Antibody Fv variants against a HAD family hydrolase

The target was a HAD family hydrolase from Actinomycetota.

Target sequence: MRERWFGATGRRVPEIAVEGELDVEGALVLDDVSDATGLHVAHQHGTPVVVRASSPDDVKAALARPEVSTVLVPPERRDLLDLDLRELTYGTDRAAG

Starting Fv, numbered sequentially along its heavy (H:) and light (L:) chains: VH: EVQLVQSGAEVKKPGASVKVSCKASGYTFTIVMIHWVRQAPGQGLEWIGGILPKDGETFYRRKFQGRVTMTADTSTSTVYMELSSLRSEDTAVYYCARMVGQVGGLAYWGQGTLVTVSS VL: DVQVTQSPSSLSASVGDRVTITCRSSESVDDEDGYKHLSWYLHKPGKAPQLLIYEASYRNSGVPDRFSGSGSGTDFTLTISSLQPEDFATYYCQQSKDDIRTFGQGTKVEIK

This is the structural model for those sequences.
């Protein structure tokens, strides 16, 4: 089980959780990672960022962001908890330099 | 803008206690853990512990367990660190600090509070 | 607790030099998914510490690109590719794998 910090709260959370099974109180909950400004502001403020996803590609895209603490998957997609993330890295924005 | 502003310098005698404050602004105080780190003269950085203000949950390094108490006042957005039974080796600059995002590093720091313990 | 030890304890260098500092932990600070719970800080007398690198290799916001980090498991490296006058300071690594954080003893980088 891989974990991430839940924003700057000092809690650790699993990288993937089933919607309704993880307490995400205080988090910014998003449906995708397209709002770079919102992600940046949340990161600066230490607000946990939670992204909903329902496919392997969307889960990986969300977890490629350093701002994202966890991904919520639908109950019908509990199979995504077994997604192989061992080669996934985050903080991928350094290539623009 | 995120700021952590600490109380002023303290001079204490051995055996006394000191309470250092850290007032936070520019972010949601209750959901961000505040850590305390000190540096004694000629020494390196030493993590003391941390507190999550929302529920008052604390984590202390074993070395300080029993002598340190951390508290938070959500109405003033202020955390406190109290260190009791002071010794000369507790002379240090004490910092409060917090993380940014989920990265685990301490990105924002208070200005530091010098605590001097001398007879 | 996980202990971390830096090498060297001090070094002398000139502006423009490439500087390498190492950090070794008493046990792996990688989690089972490969995240590396190691950070690097810069500290100058009279100032608060400044976060340089988090998760072994990612620069904190505003940190110049001459600072880079690498490593995994128990062995980590901070590199300054071309030392600048403002880089003369003491550098610390810190592990944060569990709820307890520990700093290395520091590496003082002095002008030659």
């Amino acid at each position: 089980m891989r974990e991430r910090w839940f924003g700057a709260t000092g809690r650790r959370v699993p990288e993937i959780a089933v919607e309704g099974e993880l307490d995400v109180e205080g988090a910014l909950v998003l449906d995708d990672v397209s709002d770079a400004t919102g992600l940046h502001v949340a990161h600066q403020h230490g607000t946990p960022v939670v992204v909903r996803a329902s496919s392997p590609d969307d889960v990986k895209a969300a977890l490629a962001r350093p701002e994202v603490s966890t991904v919520l998957v639908p109950p019908e997609r509990r199979d995504l908890l077994d997604l192989d993330l061992r080669e996934l890295t985050y903080g991928t924005d350094r290539a623009a330099g | 803008e995120v700021q952590l502003v600490q109380s002023g310098a303290e001079v204490k005698k051995p055996g006394a206690s000191v309470k250092v404050s850290c007032k936070a602004s520019g972010y949601t105080f209750t959901i961000v853990m505040i850590h305390w780190v000190r540096q004694a003269p000629g020494q390196g950085l030493e993590w003391i512990g941390g507190i999550l203000p929302k529920d008052g949950e604390t984590f202390y390094r074993r070395k300080f367990q029993g002598r340190v108490t951390m508290t938070a006042d959500t109405s003033t957005s202020t955390v406190y660190m109290e260190l009791s039974s002071l010794r000369s080796e507790d002379t240090a600059v004490y910092y409060c600090a917090r993380m940014v995002g989920q990265v685990g590093g301490l990105a924002y720091w208070g200005q530091g509070t010098l605590v001097t313990v001398s007879s | 607790d996980v202990q971390v030890t830096q090498s060297p304890s001090s070094l002398s260098a000139s502006v423009g030099d490439r500087v390498t500092i190492t950090c070794r932990s008493s046990e792996s600070v990688d989690d089972e998914d490969g995240y590396k719970h190691l950070s690097w800080y810069l500290h100058k007398p009279g100032k608060a510490p400044q976060l340089l690198i988090y998760e072994a290799s990612y620069r904190n916001s505003g940190v110049p690109d001459r600072f880079s980090g690498s490593g995994s498991g128990t062995d980590f490296t901070l590199t300054i590719s071309s030392l600048q006058p403002e880089d003369f300071a003491t550098y610390y690594c810190q592990q944060s794998k569990d709820d307890i954080r520990t700093f290395g003893q520091g590496t003082k980088v002095e002008i030659k």

All structures and binding effects described here were computed, and none was measured.

The first trial made the substitution H:Lys54→His in CDR-H2, where the lysine formed a salt bridge with target Glu25 (target residues carry no prefix). The change was predicted to weaken binding, so the starting design stayed. The variant could not be placed reliably on the target. A shorter, mostly uncharged histidine was probably a poor partner for the glutamate.

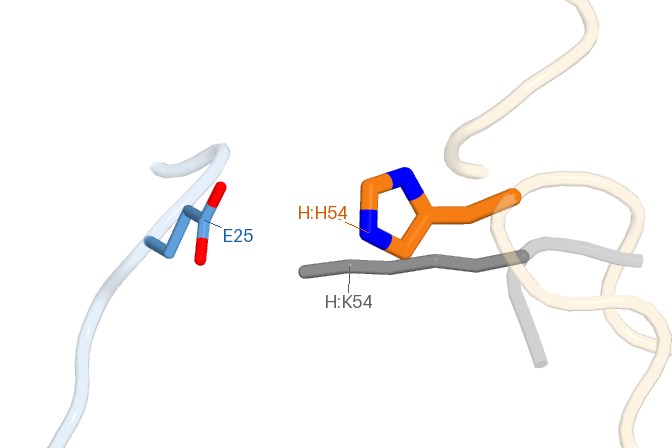
H:Lys54→His beside Glu25, with the old side chain in gray, the new one in orange and the target in blue. Each close-up shows one of several predicted models, with close polar atoms joined by dashes; a bond that most other predictions lack is treated as absent in the text.

H:Met99→Arg replaced a CDR-H3 methionine that lay against Trp5 and Ala8. Predicted affinity decreased, and methionine was kept. The modelled complex was too uncertain to read, but a charged guanidinium group plausibly fitted this nonpolar patch less well than the slim methionine.

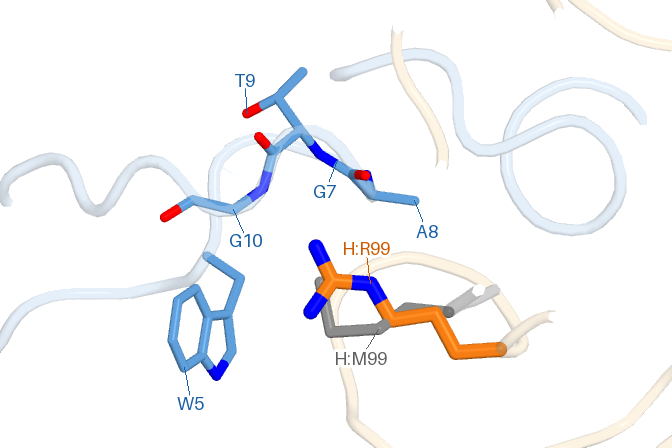
H:Met99→Arg with target Trp5 and the stretch from Gly7 to Gly10.

Next door, H:Val100→Glu changed a valine that rested on His43. It gave a large predicted gain and became the best design so far. The glutamate touched Gln44 as well as His43, while L:Tyr58 lost its contact with Arg94. A longer, polar side chain may have suited these polar helix residues better, although no new salt bridge or hydrogen bond explained the size of the gain.

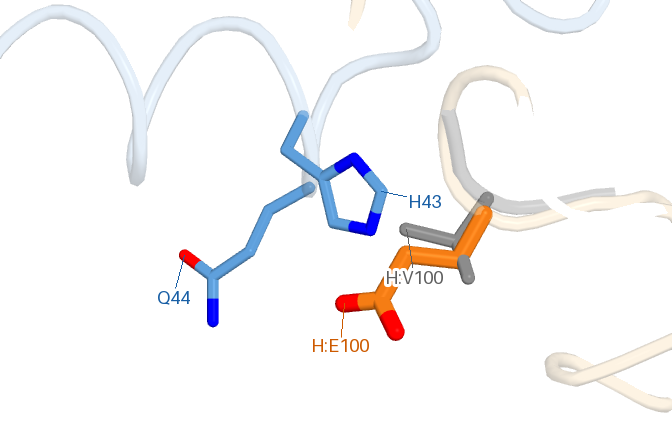
H:Val100→Glu next to target His43 and Gln44.

With H:Glu100 in place, H:Val32→Asn altered a CDR-H1 residue in contact with Ala8 and Gly46. Predicted affinity fell sharply, and the substitution was dropped. No dependable binding geometry emerged. Those small target residues probably offered an amide little in return for the water it would have to shed.

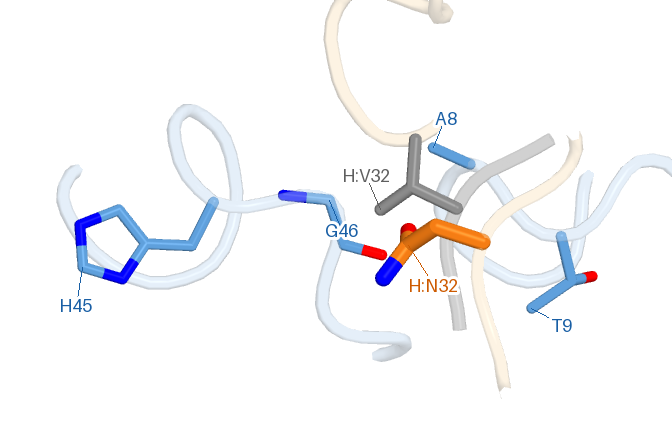
H:Val32→Asn among target Ala8, Thr9, His45 and Gly46.

H:Gly104→Met added a side chain at a CDR-H3 position that only grazed Trp5. This was predicted to diminish binding greatly, so glycine remained. The variant's placement was uncertain. There may have been no room for methionine, or the loop may have needed glycine's backbone freedom.

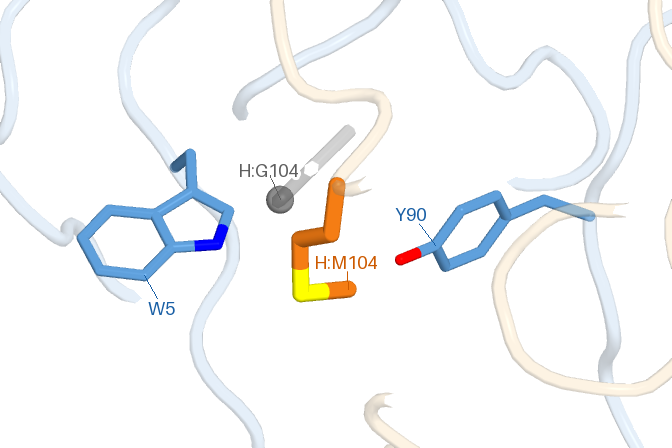
H:Gly104→Met with target Trp5 and Tyr90.

At the end of CDR-H3, H:Tyr108→Glu replaced a tyrosine that, in the best design so far, made only marginal contact with Gln44. A large predicted loss followed, and tyrosine was retained. No trustworthy complex was obtained, and so faint a contact did not explain the result. The ring may have supported the antibody's own structure.

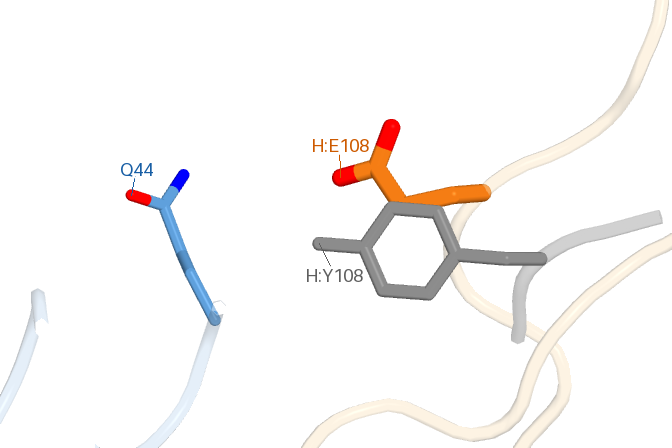
H:Tyr108→Glu near target Gln44.

H:Leu52→Lys exchanged a CDR-H2 leucine that leaned on Thr9. It was predicted to strengthen binding and was carried forward with H:Glu100. The lysine lay against Gly10 instead, and L:Tyr54 gained a hydrogen bond to Arg94. Lysine may have followed this target loop more easily while keeping its charged tip in water, though the light-chain contact could also have contributed.

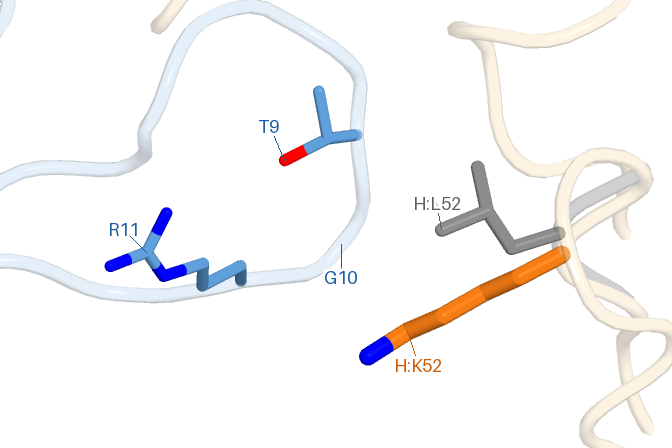
H:Leu52→Lys alongside target Thr9, Gly10 and Arg11.

H:Gln102→Asn shortened a CDR-H3 residue that touched Arg4, Trp5 and Pro66 and hydrogen-bonded to the Pro66 backbone. Predicted affinity was essentially unchanged, and glutamine stayed. Asparagine kept that hydrogen bond and sat against Trp5 and Gly7, while L:Tyr58 lost contact with Gly91. Either amide apparently could serve the main role here.

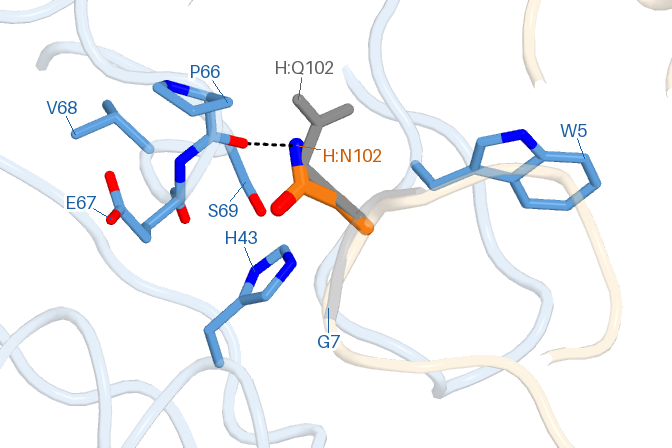
H:Gln102→Asn with nearby target residues including Trp5, Gly7 and Pro66.

H:Gly101→Leu changed a CDR-H3 glycine whose backbone was hydrogen-bonded to the backbones of Ala8 and His43. The predicted loss was large, and leucine was not adopted. The variant had no reliable bound arrangement. Such a close approach between main chains probably left no space for a bulky side chain.

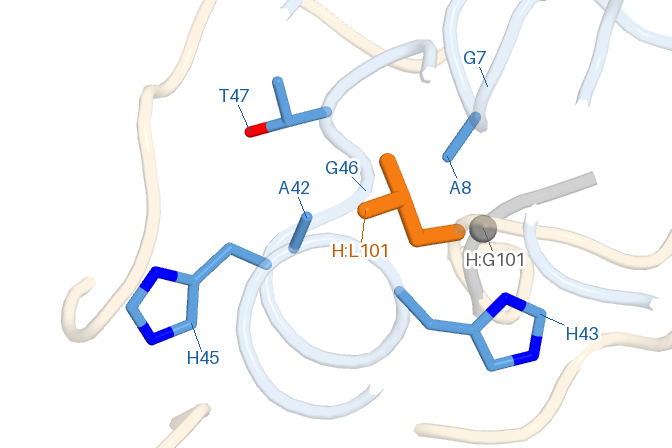
H:Gly101→Leu laid onto the earlier design's pose, with target residues including Ala8 and His43.

In CDR-L3, L:Asp98→Glu lengthened an acidic residue that just brushed Arg12. Predicted binding held about level, so aspartate was left in place. Glutamate made similarly slight contact with Arg12, and L:Tyr58 picked up a contact with Thr92. The position seemed too peripheral for a conservative change to matter.

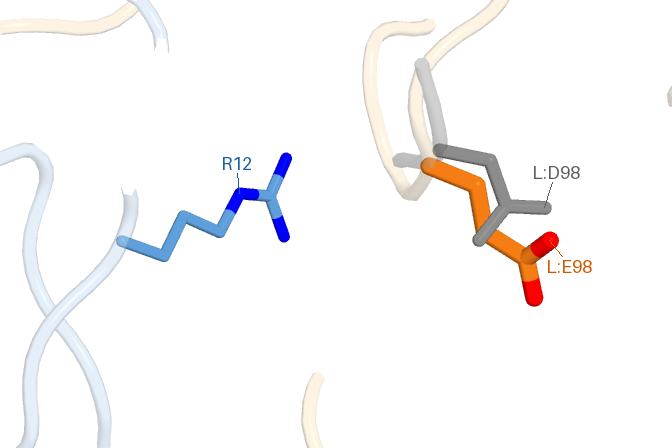
L:Asp98→Glu near target Arg12.

H:Val32→Gln returned to the CDR-H1 valine, which at this stage touched Ala8. It was predicted to weaken binding severely, and valine again stayed. The new contacts could not be assigned with confidence. Together with the asparagine result, this suggested a preference for a compact nonpolar side chain over an amide of either length.

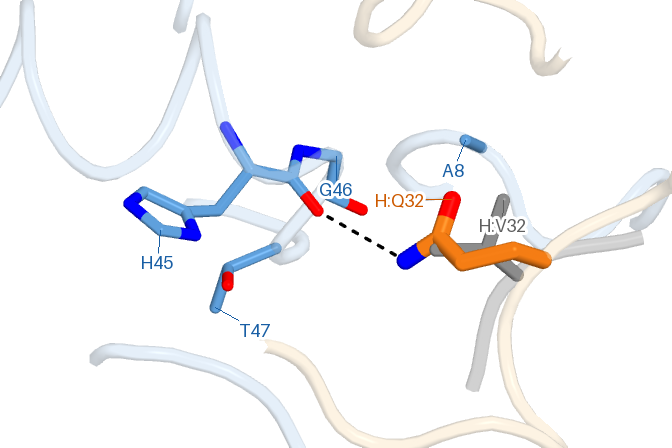
H:Val32→Gln with target Ala8, His45, Gly46 and Thr47.

H:Met33→Ala trimmed a CDR-H1 methionine that covered Gly10 and shared a main-chain hydrogen bond with Ala8. Predicted affinity decreased, and the substitution was set aside. Alanine preserved the hydrogen bond but no longer reached Gly10. The missing packing likely outweighed the gains elsewhere, a bond from the H:Glu100 backbone to His43 and a contact between L:Glu55 and Tyr90.

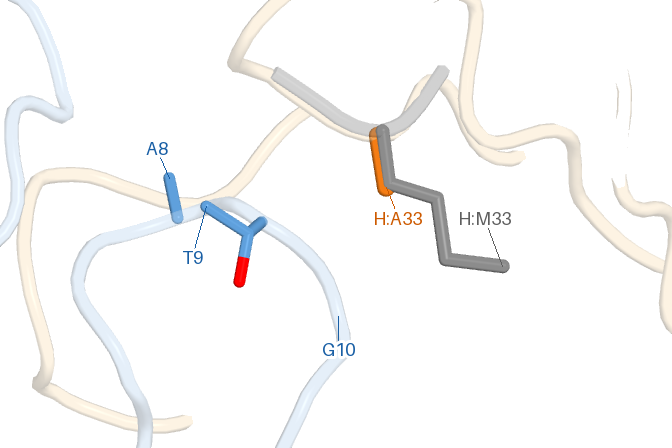
H:Met33→Ala beside target Ala8, Thr9 and Gly10.

H:Met99→Leu put a different hydrophobic residue at the position facing Trp5 and Ala8. The result was a large predicted loss, leaving the best design so far unchanged. No convincing complex was modelled. Since arginine had also lost ground, the site seemed to depend on methionine's flexible, unbranched shape, with hydrophobicity alone being insufficient.

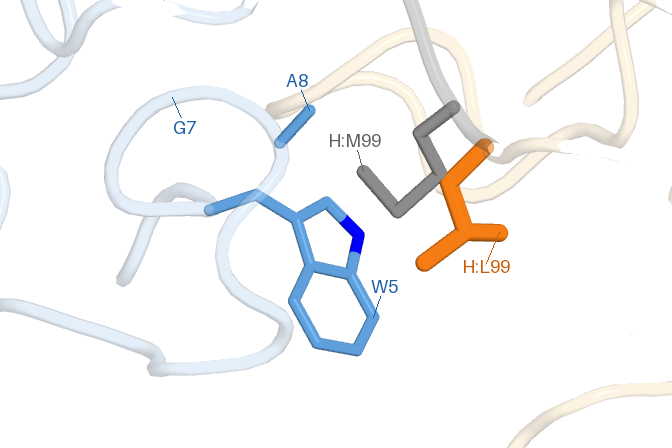
H:Met99→Leu with target Trp5, Gly7 and Ala8.

L:Tyr35→Asp replaced a CDR-L1 tyrosine that hydrogen-bonded to Arg2, Arg4 and Glu15 and nestled against Arg2, Glu3, Arg4 and Tyr90. It was predicted to diminish binding greatly and was discarded. Aspartate formed a salt bridge with Arg2 but sat near the like-charged Glu15. Elsewhere, the L:Asp33 backbone bonded to Arg2, and Arg94 traded its hydrogen bond with L:Tyr54 for contact with L:Tyr58. The salt bridge probably could not offset the repulsion and the loss of tyrosine's packing and hydrogen bonds.

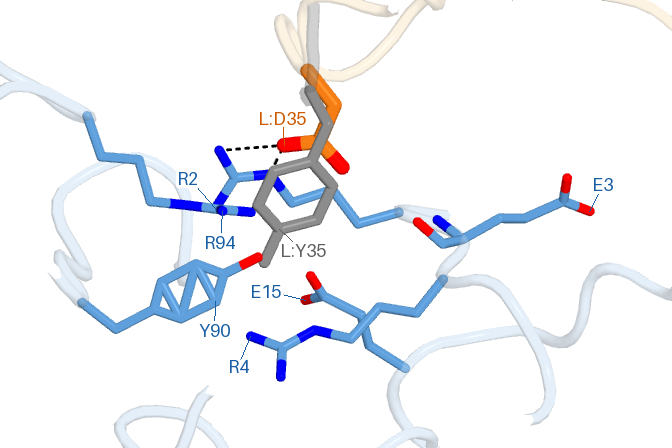
L:Tyr35→Asp among target Arg2, Glu3, Arg4, Glu15, Tyr90 and Arg94.

In the same loop, L:His37→Glu changed a histidine lying against Arg12. This was predicted to boost binding, and it joined H:Glu100 and H:Lys52 in the best design so far. Glutamate stayed in contact with Arg12 and also touched and hydrogen-bonded to Trp5. Tyr90 gained packing with L:Glu55 and lost it with L:Tyr35, while the L:Tyr54 bond to Arg94 and the L:Tyr58 contact with Gly91 disappeared. A carboxylate likely suited a site between a positive arginine and a hydrogen-bond donor.

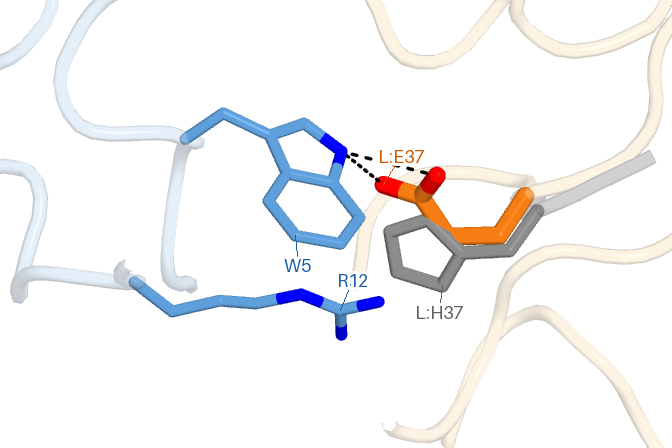
L:His37→Glu with target Trp5 and Arg12.

H:Met33→Trp enlarged the residue that rested on Gly10 and paired its backbone with that of Ala8. Predicted affinity dropped steeply, so methionine was kept. The variant could not be positioned with any certainty. The rigid indole was probably too large for a spot that alanine had underfilled.

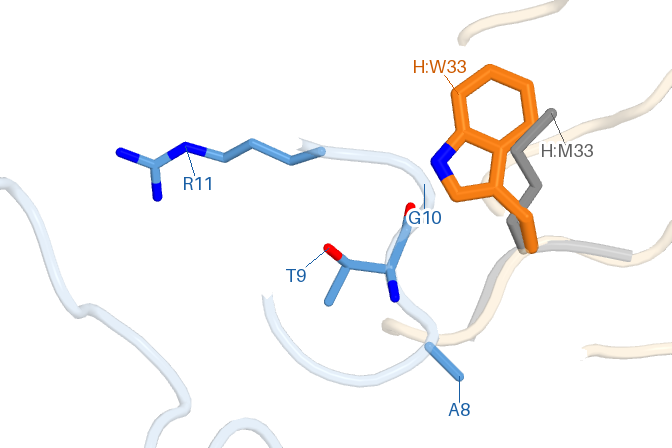
H:Met33→Trp laid onto the earlier design's pose, with target Ala8 through Arg11.

L:Ser96→Tyr altered a CDR-L3 serine whose backbone hydrogen-bonded to Arg12. There was no appreciable predicted change, and serine remained. The backbone bond survived, which may explain the tolerance. Around it, L:Glu37 exchanged its Trp5 contacts for a salt bridge with Arg12, and Tyr90 lost its hydrogen bond to L:Glu55 but met L:Tyr35 and L:Tyr54.

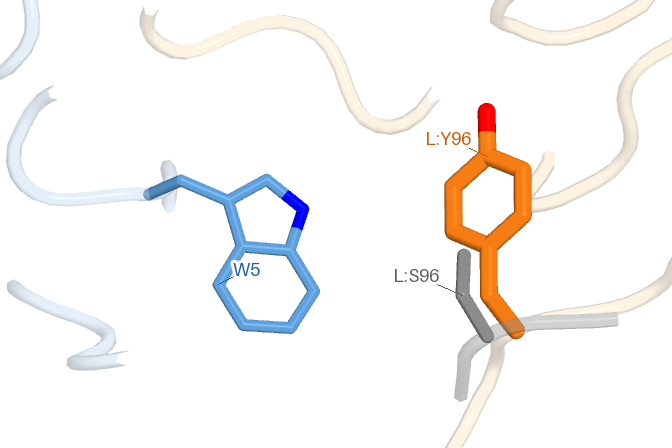
L:Ser96→Tyr near target Trp5.

L:Glu37→Ser shortened the glutamate that hydrogen-bonded to Trp5 and touched both Trp5 and Arg12. It was predicted to weaken binding, and glutamate was retained. Serine hydrogen-bonded to Arg12 but did not reach Trp5, and L:Tyr35 lost contact with Glu3. Glutamate's advantage over both serine and histidine probably came from combining reach with negative charge.

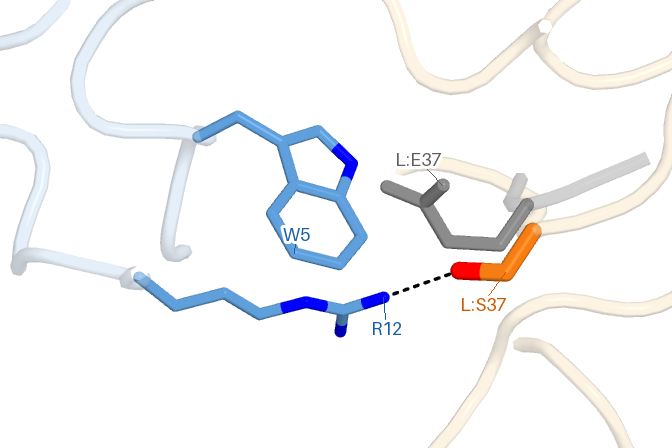
L:Glu37→Ser with target Trp5 and Arg12.

The best design overall was H:Leu52→Lys/H:Val100→Glu/L:His37→Glu. It showed a large predicted gain over the start, and its interface was modelled with confidence.

Final sequence: VH: EVQLVQSGAEVKKPGASVKVSCKASGYTFTIVMIHWVRQAPGQGLEWIGGIKPKDGETFYRRKFQGRVTMTADTSTSTVYMELSSLRSEDTAVYYCARMEGQVGGLAYWGQGTLVTVSS VL: DVQVTQSPSSLSASVGDRVTITCRSSESVDDEDGYKELSWYLHKPGKAPQLLIYEASYRNSGVPDRFSGSGSGTDFTLTISSLQPEDFATYYCQQSKDDIRTFGQGTKVEIK

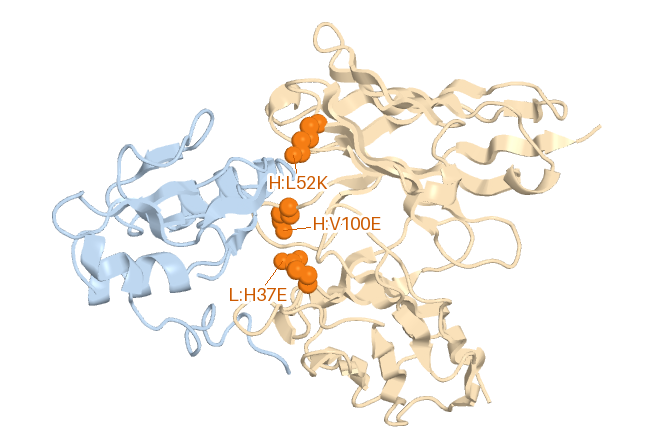
The whole final complex, with the target in pale blue, the binder in pale orange and the side chains that differ from the start as orange spheres.

Taken together, the predictions favored a binder that fitted closely against the target from Trp5 to Gly10 and around His43. That meant glycine at H:101 for main-chain hydrogen bonds, glycine at H:104, a compact nonpolar residue at H:32, and methionines at H:33 and H:99. Around this core they favored glutamate at H:100 against His43 and Gln44, lysine at H:52 by Gly10, lysine at H:54 opposite Glu25, glutamate at L:37 between Trp5 and Arg12, and tyrosine at L:35 across Arg2, Arg4 and Glu15. Either amide served at H:102, and L:96 and L:98 tolerated the changes tried. The predictions disfavored adding bulk at the glycines, putting amides at H:32, reshaping either methionine, and replacing the tyrosines at L:35 or H:108 with acidic residues.